# Side-chain changes in a minibinder against KaiB

This site on KaiB, a circadian clock protein from Alphaproteobacteria, posed a problem of mixed chemistry. Aliphatic side chains lay among exposed backbone groups and charges of both signs, so a binder had to cover greasy surface without stranding polar atoms away from water. The candidate was a helical minibinder of 77 residues. Every structure and outcome here was computed, and nothing about binding was measured.

Target sequence: MTDSVERPRRVLRLYVAGHNAAAQRARENRLRLLAASHAIAEIEVVDVLEQPGLAEAAGILATPTLSDETRHPPRRIVGDLSDHARVLSFLAIRSEEEKR

Starting binder sequence: MKKKIKKYEKLFFKEVRKYLKETDGLSDEEIEESLKDKSNQLFIKKYAKNSKKRLKKPGIWPDMGKFLQNFYKSLEN

Modelled complex:
Amino acid sequence: MTDSVERPRRVLRLYVAGHNAAAQRARENRLRLLAASHAIAEIEVVDVLEQPGLAEAAGILATPTLSDETRHPPRRIVGDLSDHARVLSFLAIRSEEEKR
Amino acid sequence: MKKKIKKYEKLFFKEVRKYLKETDGLSDEEIEESLKDKSNQLFIKKYAKNSKKRLKKPGIWPDMGKFLQNFYKSLEN
């Protein structure tokens, strides 16, 4: 880890609906994305059945959905996040470790 | 009264399909697969229940506000 580089840390949200198969795959892929990219500080999991107000505020009507709400307009992708490179490219996130 | 609720639910899901296609770019097949999921249906129904309260606050999500206004206008006819 280098001390001299400021890294933008992205906090993303993953909206899921309970514990169906797609939600389980999305949660597993969340862990893989966090392991694959240091640019992502956290992916906060929001269960829309328990916190529907957060999903409504973000305009989410499909799950699973990964959302970068630090952008305006927000960027989001619907699906279980199985194609990690596509997800990172869609959200315009680049990891400096991927240069290795 | 239950029959009216089921009719409004059908109209609501019709607007949900339109929203997903126009806002999230989902294909018709992706939309139907999403709406077959019971957990996602439950979430959308909870959303519909809460959306009446939000219609009294115009302008708070341009695309979502337009979606809700269109849905409730369709109920008046």
């Amino acid at each position: 880890m280098t001390d001299s580089v400021e890294r933008p840390r992205r906090v993303l949200r993953l909206y899921v609906a309970g514990h169906n198969a797609a939600a389980q795959r999305a949660r597993e892929n969340r862990l893989r994305l966090l392991a694959a990219s240091h640019a992502i500080a956290e992916i906060e999991v929001v269960d829309v059945l328990e916190q529907p107000g957060l999903a409504e505020a973000a305009g989410i009507l499909a799950t699973p959905t990964l959302s970068d709400e630090t952008r305006h307009p927000p960027r989001r992708i619907v699906g279980d996040l199985s194609d990690h490179a596509r997800v990172l490219s869609f959200l315009a996130i680049r990891s400096e470790e991927e240069k290795r | 009264m239950k029959k009216k609720i089921k009719k409004y639910e059908k109209l609501f899901f019709k607007e949900v399909r339109k929203y997903l296609k126009e806002t999230d770019g989902l294909s018709d097949e992706e939309i139907e697969e999403s709406l077959k999921d019971k957990s996602n249906q439950l979430f959308i129904k909870k959303y519909a229940k809460n959306s009446k309260k939000r219609l009294k606050k115009p302008g708070i999500w341009p695309d979502m506000g337009k979606f809700l206004q269109n849905f409730y206008k369709s109920l008046e006819n």

Each mutant was made from, and compared with, the best design so far, called the baseline.

## 1. L20I+Y47A

Binder Leu20, in helix 1, rested on the target's Leu61 and Ala62, while Tyr47, in helix 3, touched target Glu56 and Leu61. The mutant scored below the baseline. It could not be placed reliably on KaiB. Disturbed packing around Leu61 was a plausible cause, but neither change could be singled out.

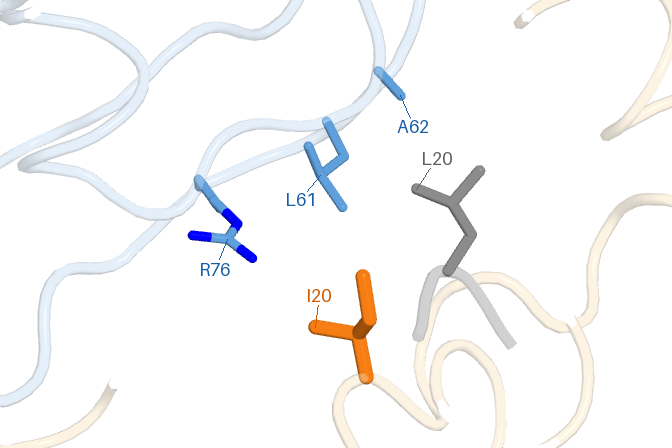
L20I laid onto the earlier pose, with the old side chain gray, the new one orange, and target Leu61, Ala62 and Arg76 blue. The close-ups each come from a single predicted structure, whose polar contacts are dashed; some don't hold up in repeat predictions, and the text doesn't count them.

## 2. W61N

Trp61, in a binder loop, only grazed target Ala57 and Ala58. With asparagine there, the design came out ahead in the prediction and became the baseline. Asn61 lay against Ala57 and hydrogen-bonded to its backbone. A small amide probably suited this edge better than a large ring with little to cover.

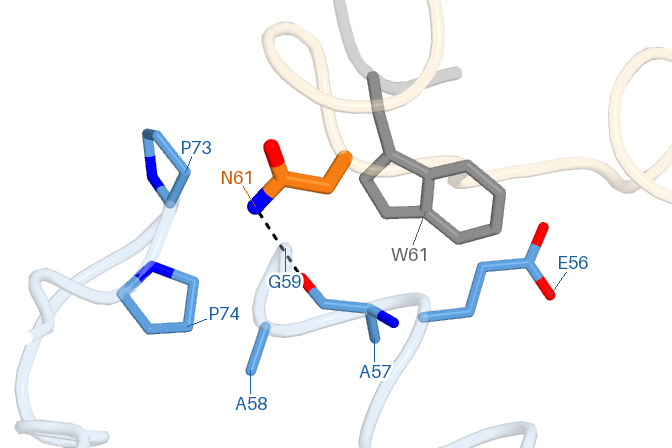
W61N beside target Glu56, Ala57, Ala58 and Gly59.

## 3. N40H+Y47I

In the binder's helix 3, Asn40 hydrogen-bonded to the side chain and backbone of target Thr63, and Tyr47 met target Glu56 and Leu61. This pair scored above the baseline, and both changes were carried forward.

His40 hydrogen-bonded to the backbone of target Leu61 and touched Ala62, while Ile47 settled against target Pro52 and Glu56. Binder Lys46 gained packing with Leu49 and Pro52, and binder Asn61 shifted from Ala57 to Ala58. Helix 3 may have seated more snugly, though the share due to each change was unclear.

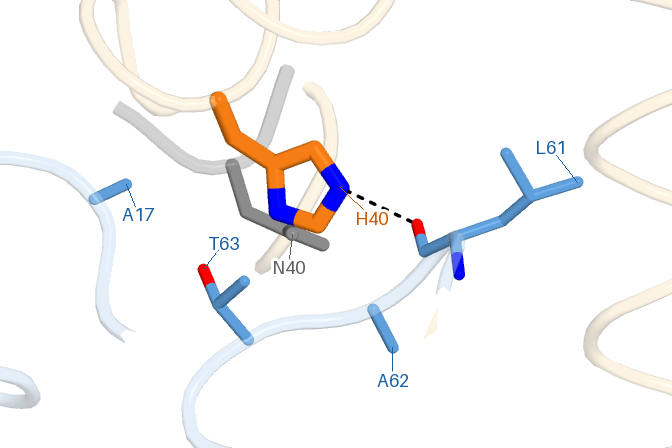
N40H with target Ala17, Leu61, Ala62 and Thr63.

## 4. Y19E

From helix 1, binder Tyr19 covered target Leu61 and hydrogen-bonded to Arg76 and the Gly59 backbone. Glutamate came out behind in the prediction. It still touched Leu61 but lost those hydrogen bonds and formed no salt bridge with Arg76. The tyrosine ring apparently held a polar group where glutamate could not.

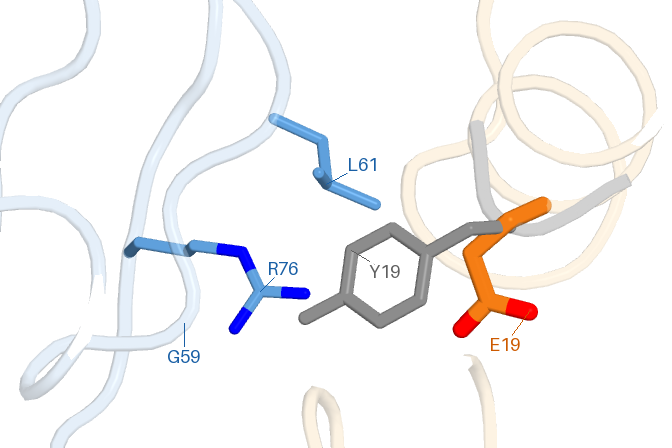
Y19E with target Gly59, Leu61 and Arg76.

## 5. F67Y

Binder Phe67 reached from helix 4 to target Leu61. Adding a hydroxyl gave a mutant that scored far below the baseline. Tyr67 made no consistent target contact, and nearby binder Pro62 and Asp63 lost hold of target Pro73 and Arg76. The hydroxyl probably fitted poorly in nonpolar surroundings and displaced the helix.

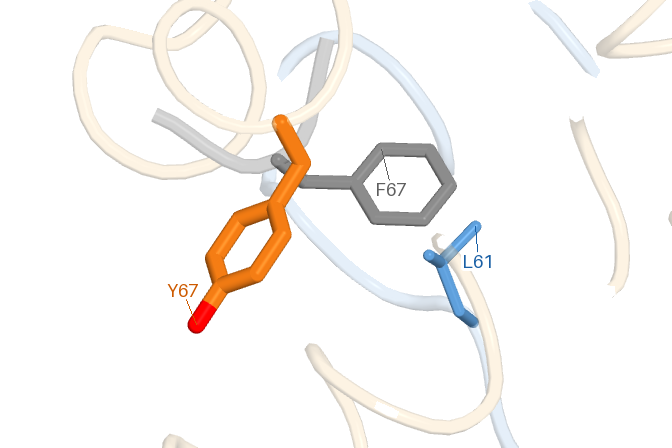
F67Y next to target Leu61.

## 6. N61W+F67D

The binder's Asn61 lay against target Ala58 and Gly59, and its Phe67 against target Leu61. The prediction put this mutant behind. Neither new residue kept a stable contact with KaiB, and helix 4 again lost Pro73 and Arg76. Both changes were suspect, since tryptophan had already trailed asparagine and aspartate put charge at a hydrophobic position.

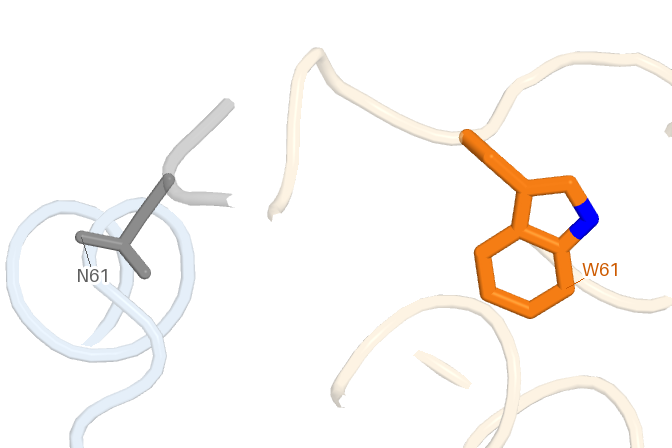
N61W, with the old binder laid onto the new pose and no target residue near enough to draw.

## 7. I47E+D63Q

Binder Ile47 touched target Pro52 and Glu56, and Asp63 in helix 4 formed a salt bridge with target Arg76. Together the changes scored below the baseline. Glu47 brought a negative charge close to Glu56, while neutral Gln63 only brushed Arg76. Added repulsion, lost attraction or both could have been responsible.

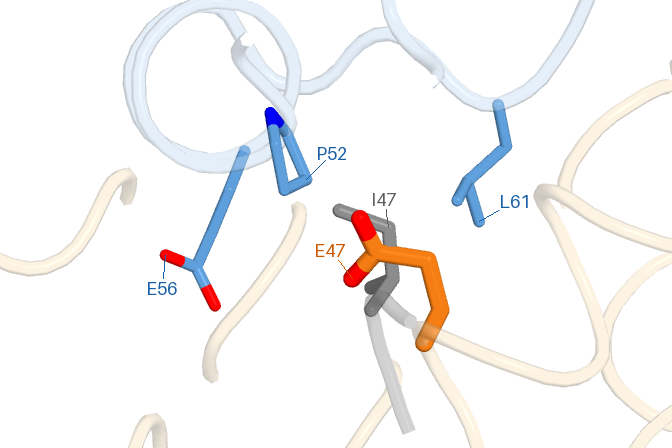
I47E with target Pro52, Glu56 and Leu61.

## 8. F43I

Phe43, in the binder's helix 3, sat among target Val48, Pro52, Ala55, Ile60 and Leu61. Isoleucine came out far behind in the prediction. It kept Val48 but otherwise met Ala17 and Leu49, and binder Ser39, Leu42 and Lys46 lost contacts. The shorter, branched side chain seemed unable to fill the ring's pocket.

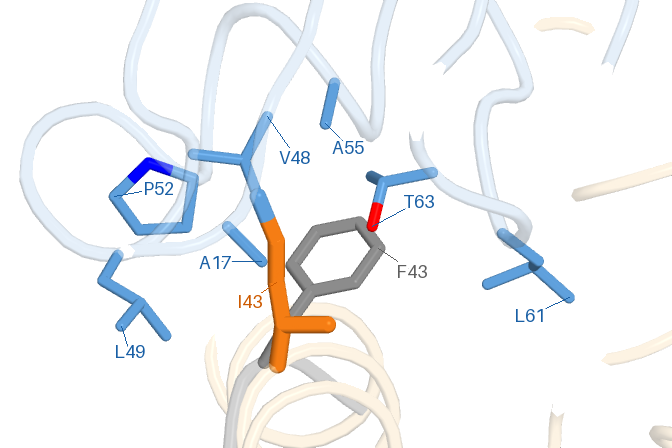
F43I among target Ala17, Val48, Leu49, Pro52, Ala55 and Leu61.

## 9. L20F

This change enlarged binder Leu20, which rested on target Leu61 and Ala62. The mutant scored far below the baseline. No dependable binding pose emerged, so contacts could not explain the result, although the ring may have been too bulky for the space.

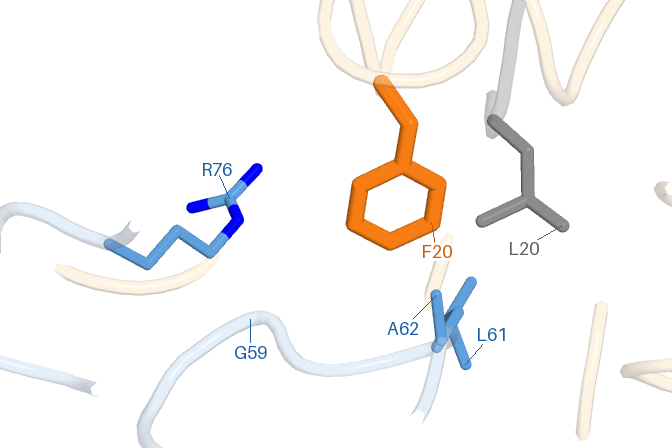
L20F laid onto the earlier pose, near target Gly59, Leu61, Ala62 and Arg76.

## 10. F43V+P62L

Binder Phe43 occupied the hydrophobic pocket, and Pro62, at the start of helix 4, touched target Pro73. In the prediction, this pair fell far behind. Val43 reached only target Ala17, Leu62 found no lasting partner, and binder Asp37 and His40 lost their hydrogen bonds. An underfilled pocket was a likely cause, as with F43I, but replacing proline may also have contributed.

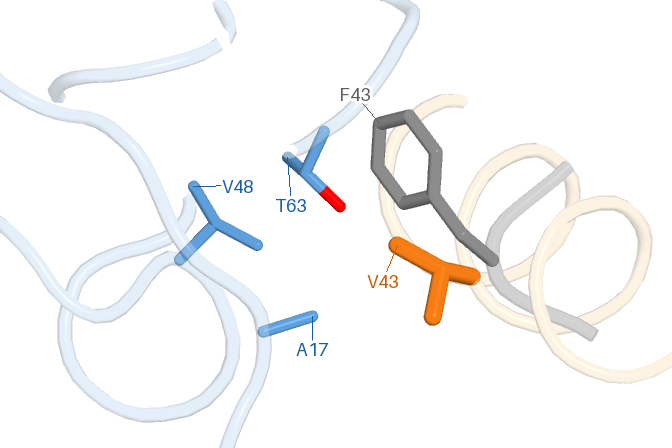
F43V, with the old binder laid onto the new pose, near target Ala17, Val48 and Thr63.

## 11. D24S+D37N

Asp24, in binder helix 1, paired with target Arg76 and touched Val78. Asp37, in a binder loop, hydrogen-bonded to target Asn20. With both charges removed, the design scored far below the baseline, and its position on KaiB was uncertain. Losing the salt bridge may have mattered, but the effects were not separated.

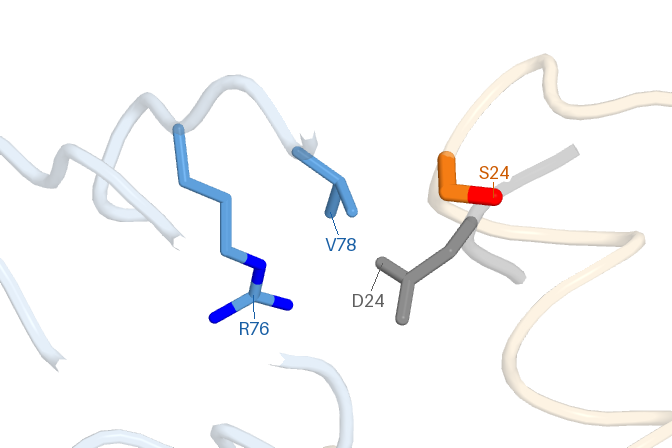
D24S with target Arg76 and Val78.

## 12. I47H+R54V

Binder Ile47 met target Pro52 and Glu56, while Arg54, further along helix 3, lay against Glu56 and formed a salt bridge with it. The mutant came out behind in the prediction. His47 touched Glu56 and Leu61 but not Pro52, and Val54 touched Glu56 without pairing its charge. Binder Lys46 also lost Leu49 and Pro52, suggesting looser packing along the helix.

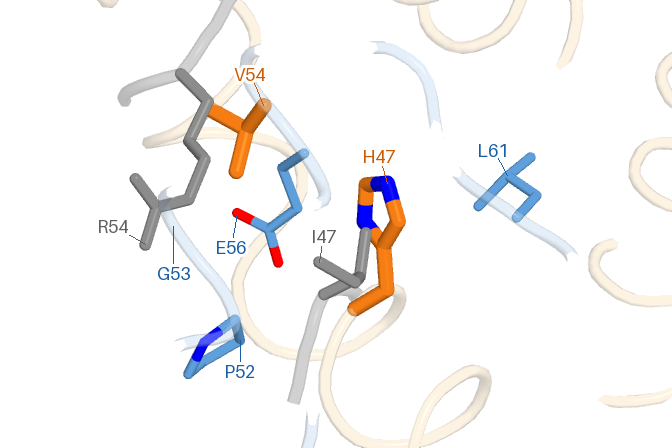
I47H+R54V with target Pro52, Gly53, Glu56 and Leu61.

## 13. K46W

Binder Lys46, in helix 3, stretched across target Leu49 and Pro52. Tryptophan scored about level with the baseline, and lysine stayed. The new ring covered Pro52 and Gly53, but binder Leu42, Phe43 and Ile47 each gave up some packing. The gains and losses may have cancelled.

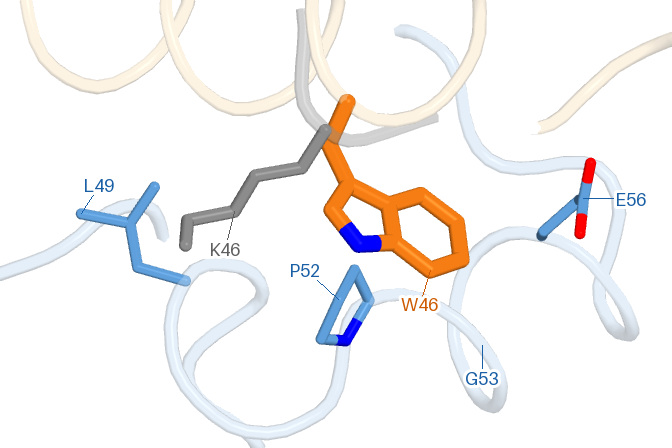
K46W with target Leu49, Pro52, Gly53 and Glu56.

## 14. F43M

Flexible methionine replaced binder Phe43 in the pocket bounded by target Val48, Pro52, Ala55, Ile60 and Leu61. This mutant scored far below the baseline. Met43 touched Val48, Leu49 and Thr63 and missed the rest of the pocket. As with isoleucine and valine, hydrophobicity alone seemed a poor substitute for a broad, flat ring.

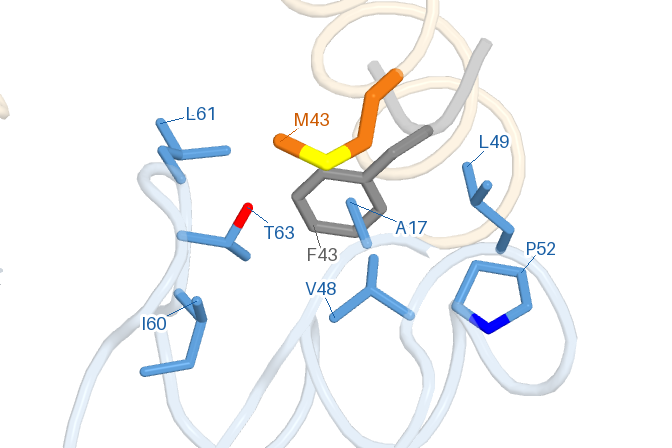
F43M among target Val48, Leu49, Pro52, Ile60, Leu61 and Thr63.

## 15. R54Y

Binder Arg54 engaged target Glu56 through both packing and a salt bridge. Tyrosine came out ahead in the prediction and entered the baseline. Its ring lay over target Gly53 and Glu56, while binder Lys57 took over the salt bridge. Binder Ile47 moved from Glu56 to Leu61, and binder Asn61 regained its hydrogen bond to Ala57. The ring probably helped by covering the flat surface at glycine while Glu56 remained paired, which the Val54 mutant had not achieved.

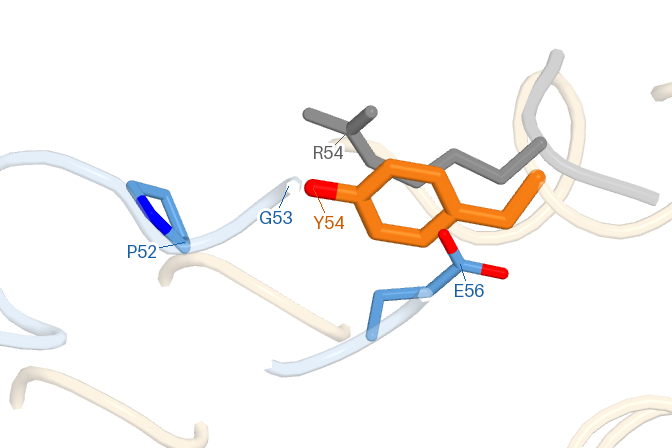
R54Y with target Pro52, Gly53 and Glu56.

## 16. L20V+D63G

The binder's Leu20 contacted target Leu61 and Ala62, and its Asp63 paired with target Arg76. Shortening both left the design far behind in the prediction, without a trustworthy pose. Valine may have fallen short of the target, while glycine removed a charge and could have loosened helix 4.

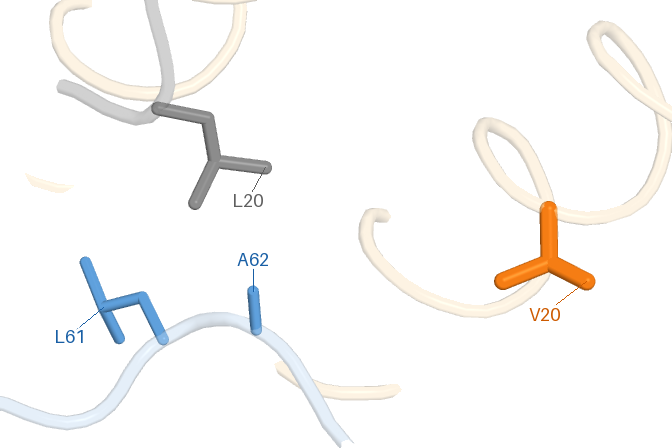
L20V laid onto the earlier pose, beside target Leu61 and Ala62.

## 17. I47Y

Binder Ile47, by now against target Pro52 and Leu61, was returned to the starting tyrosine. The reversion scored below the baseline. Tyr47 touched Glu56 and Leu61 but missed Pro52, and binder Lys46 lost Leu49. Made alone, this change suggested that compact isoleucine fitted better here, at least alongside Tyr54.

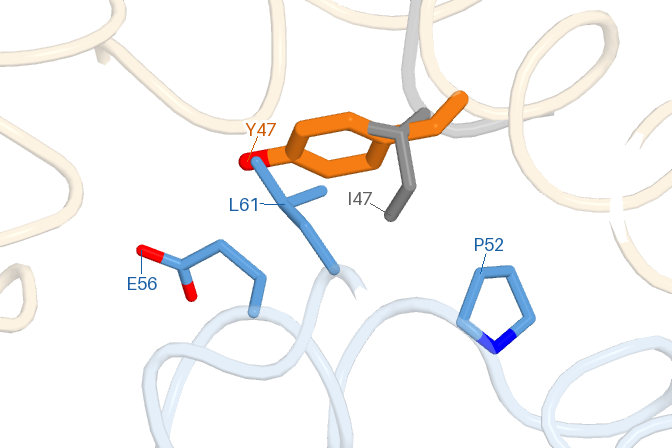
I47Y with target Pro52, Glu56 and Leu61.

## 18. D24K

This change reversed the charge of binder Asp24, which paired with target Arg76 and touched Val78. The mutant came out far behind in the prediction. Lys24 held no persistent target contact, and binder Tyr19 lost its hydrogen bond to Arg76. Trading attraction for repulsion at the arginine was the likely reason.

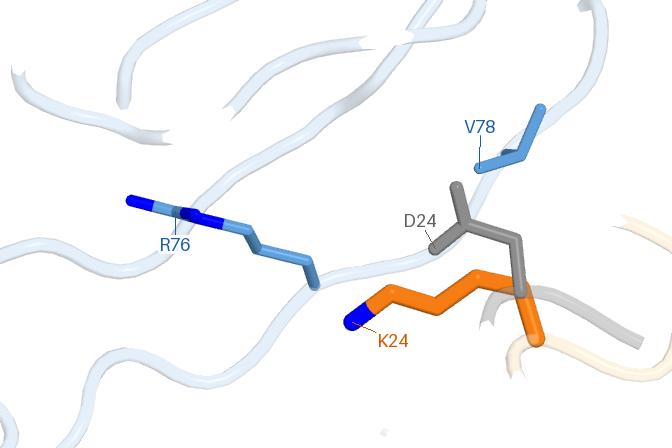
D24K with target Arg76 and Val78.

## The final design and what the predictions favor

The best design was mutant 15, which carried N40H+Y47I+R54Y+W61N. It scored far above the start, and its interface was predicted with confidence.

Final binder sequence: MKKKIKKYEKLFFKEVRKYLKETDGLSDEEIEESLKDKSHQLFIKKIAKNSKKYLKKPGINPDMGKFLQNFYKSLEN

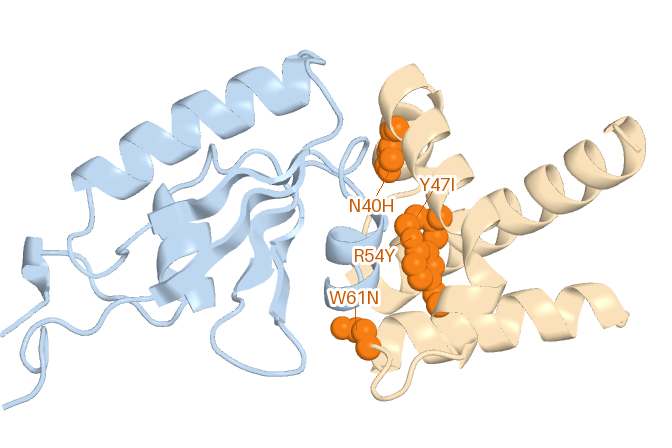
The final complex, with the target pale blue, the binder pale orange and the side chains that differ from the start as orange spheres.

The predictions favored a closely fitted hydrophobic center, with binder Phe43 in the pocket and Leu20 and Phe67 against target Leu61. Aliphatic replacements at 43, a ring at 20 and a hydroxyl at 67 all carried large penalties. Isoleucine was preferred to tyrosine at 47, beside target Pro52.

Around that center, they favored partners for the target's polar groups. Binder Asp24, Asp63 and Tyr19 met target Arg76, Tyr54 and Lys57 met target Glu56, and His40 and Asn61 reached exposed backbone. Support for His40 and Asp63 was less direct, because neither was changed alone. Binder position 46 tolerated extra bulk but gained nothing from it.

For predicted binding, the things to avoid were an underfilled pocket, polar groups in place of Phe67, a bulky ring at binder position 61, positive charge facing target Arg76 and, less certainly, negative charge beside target Glu56.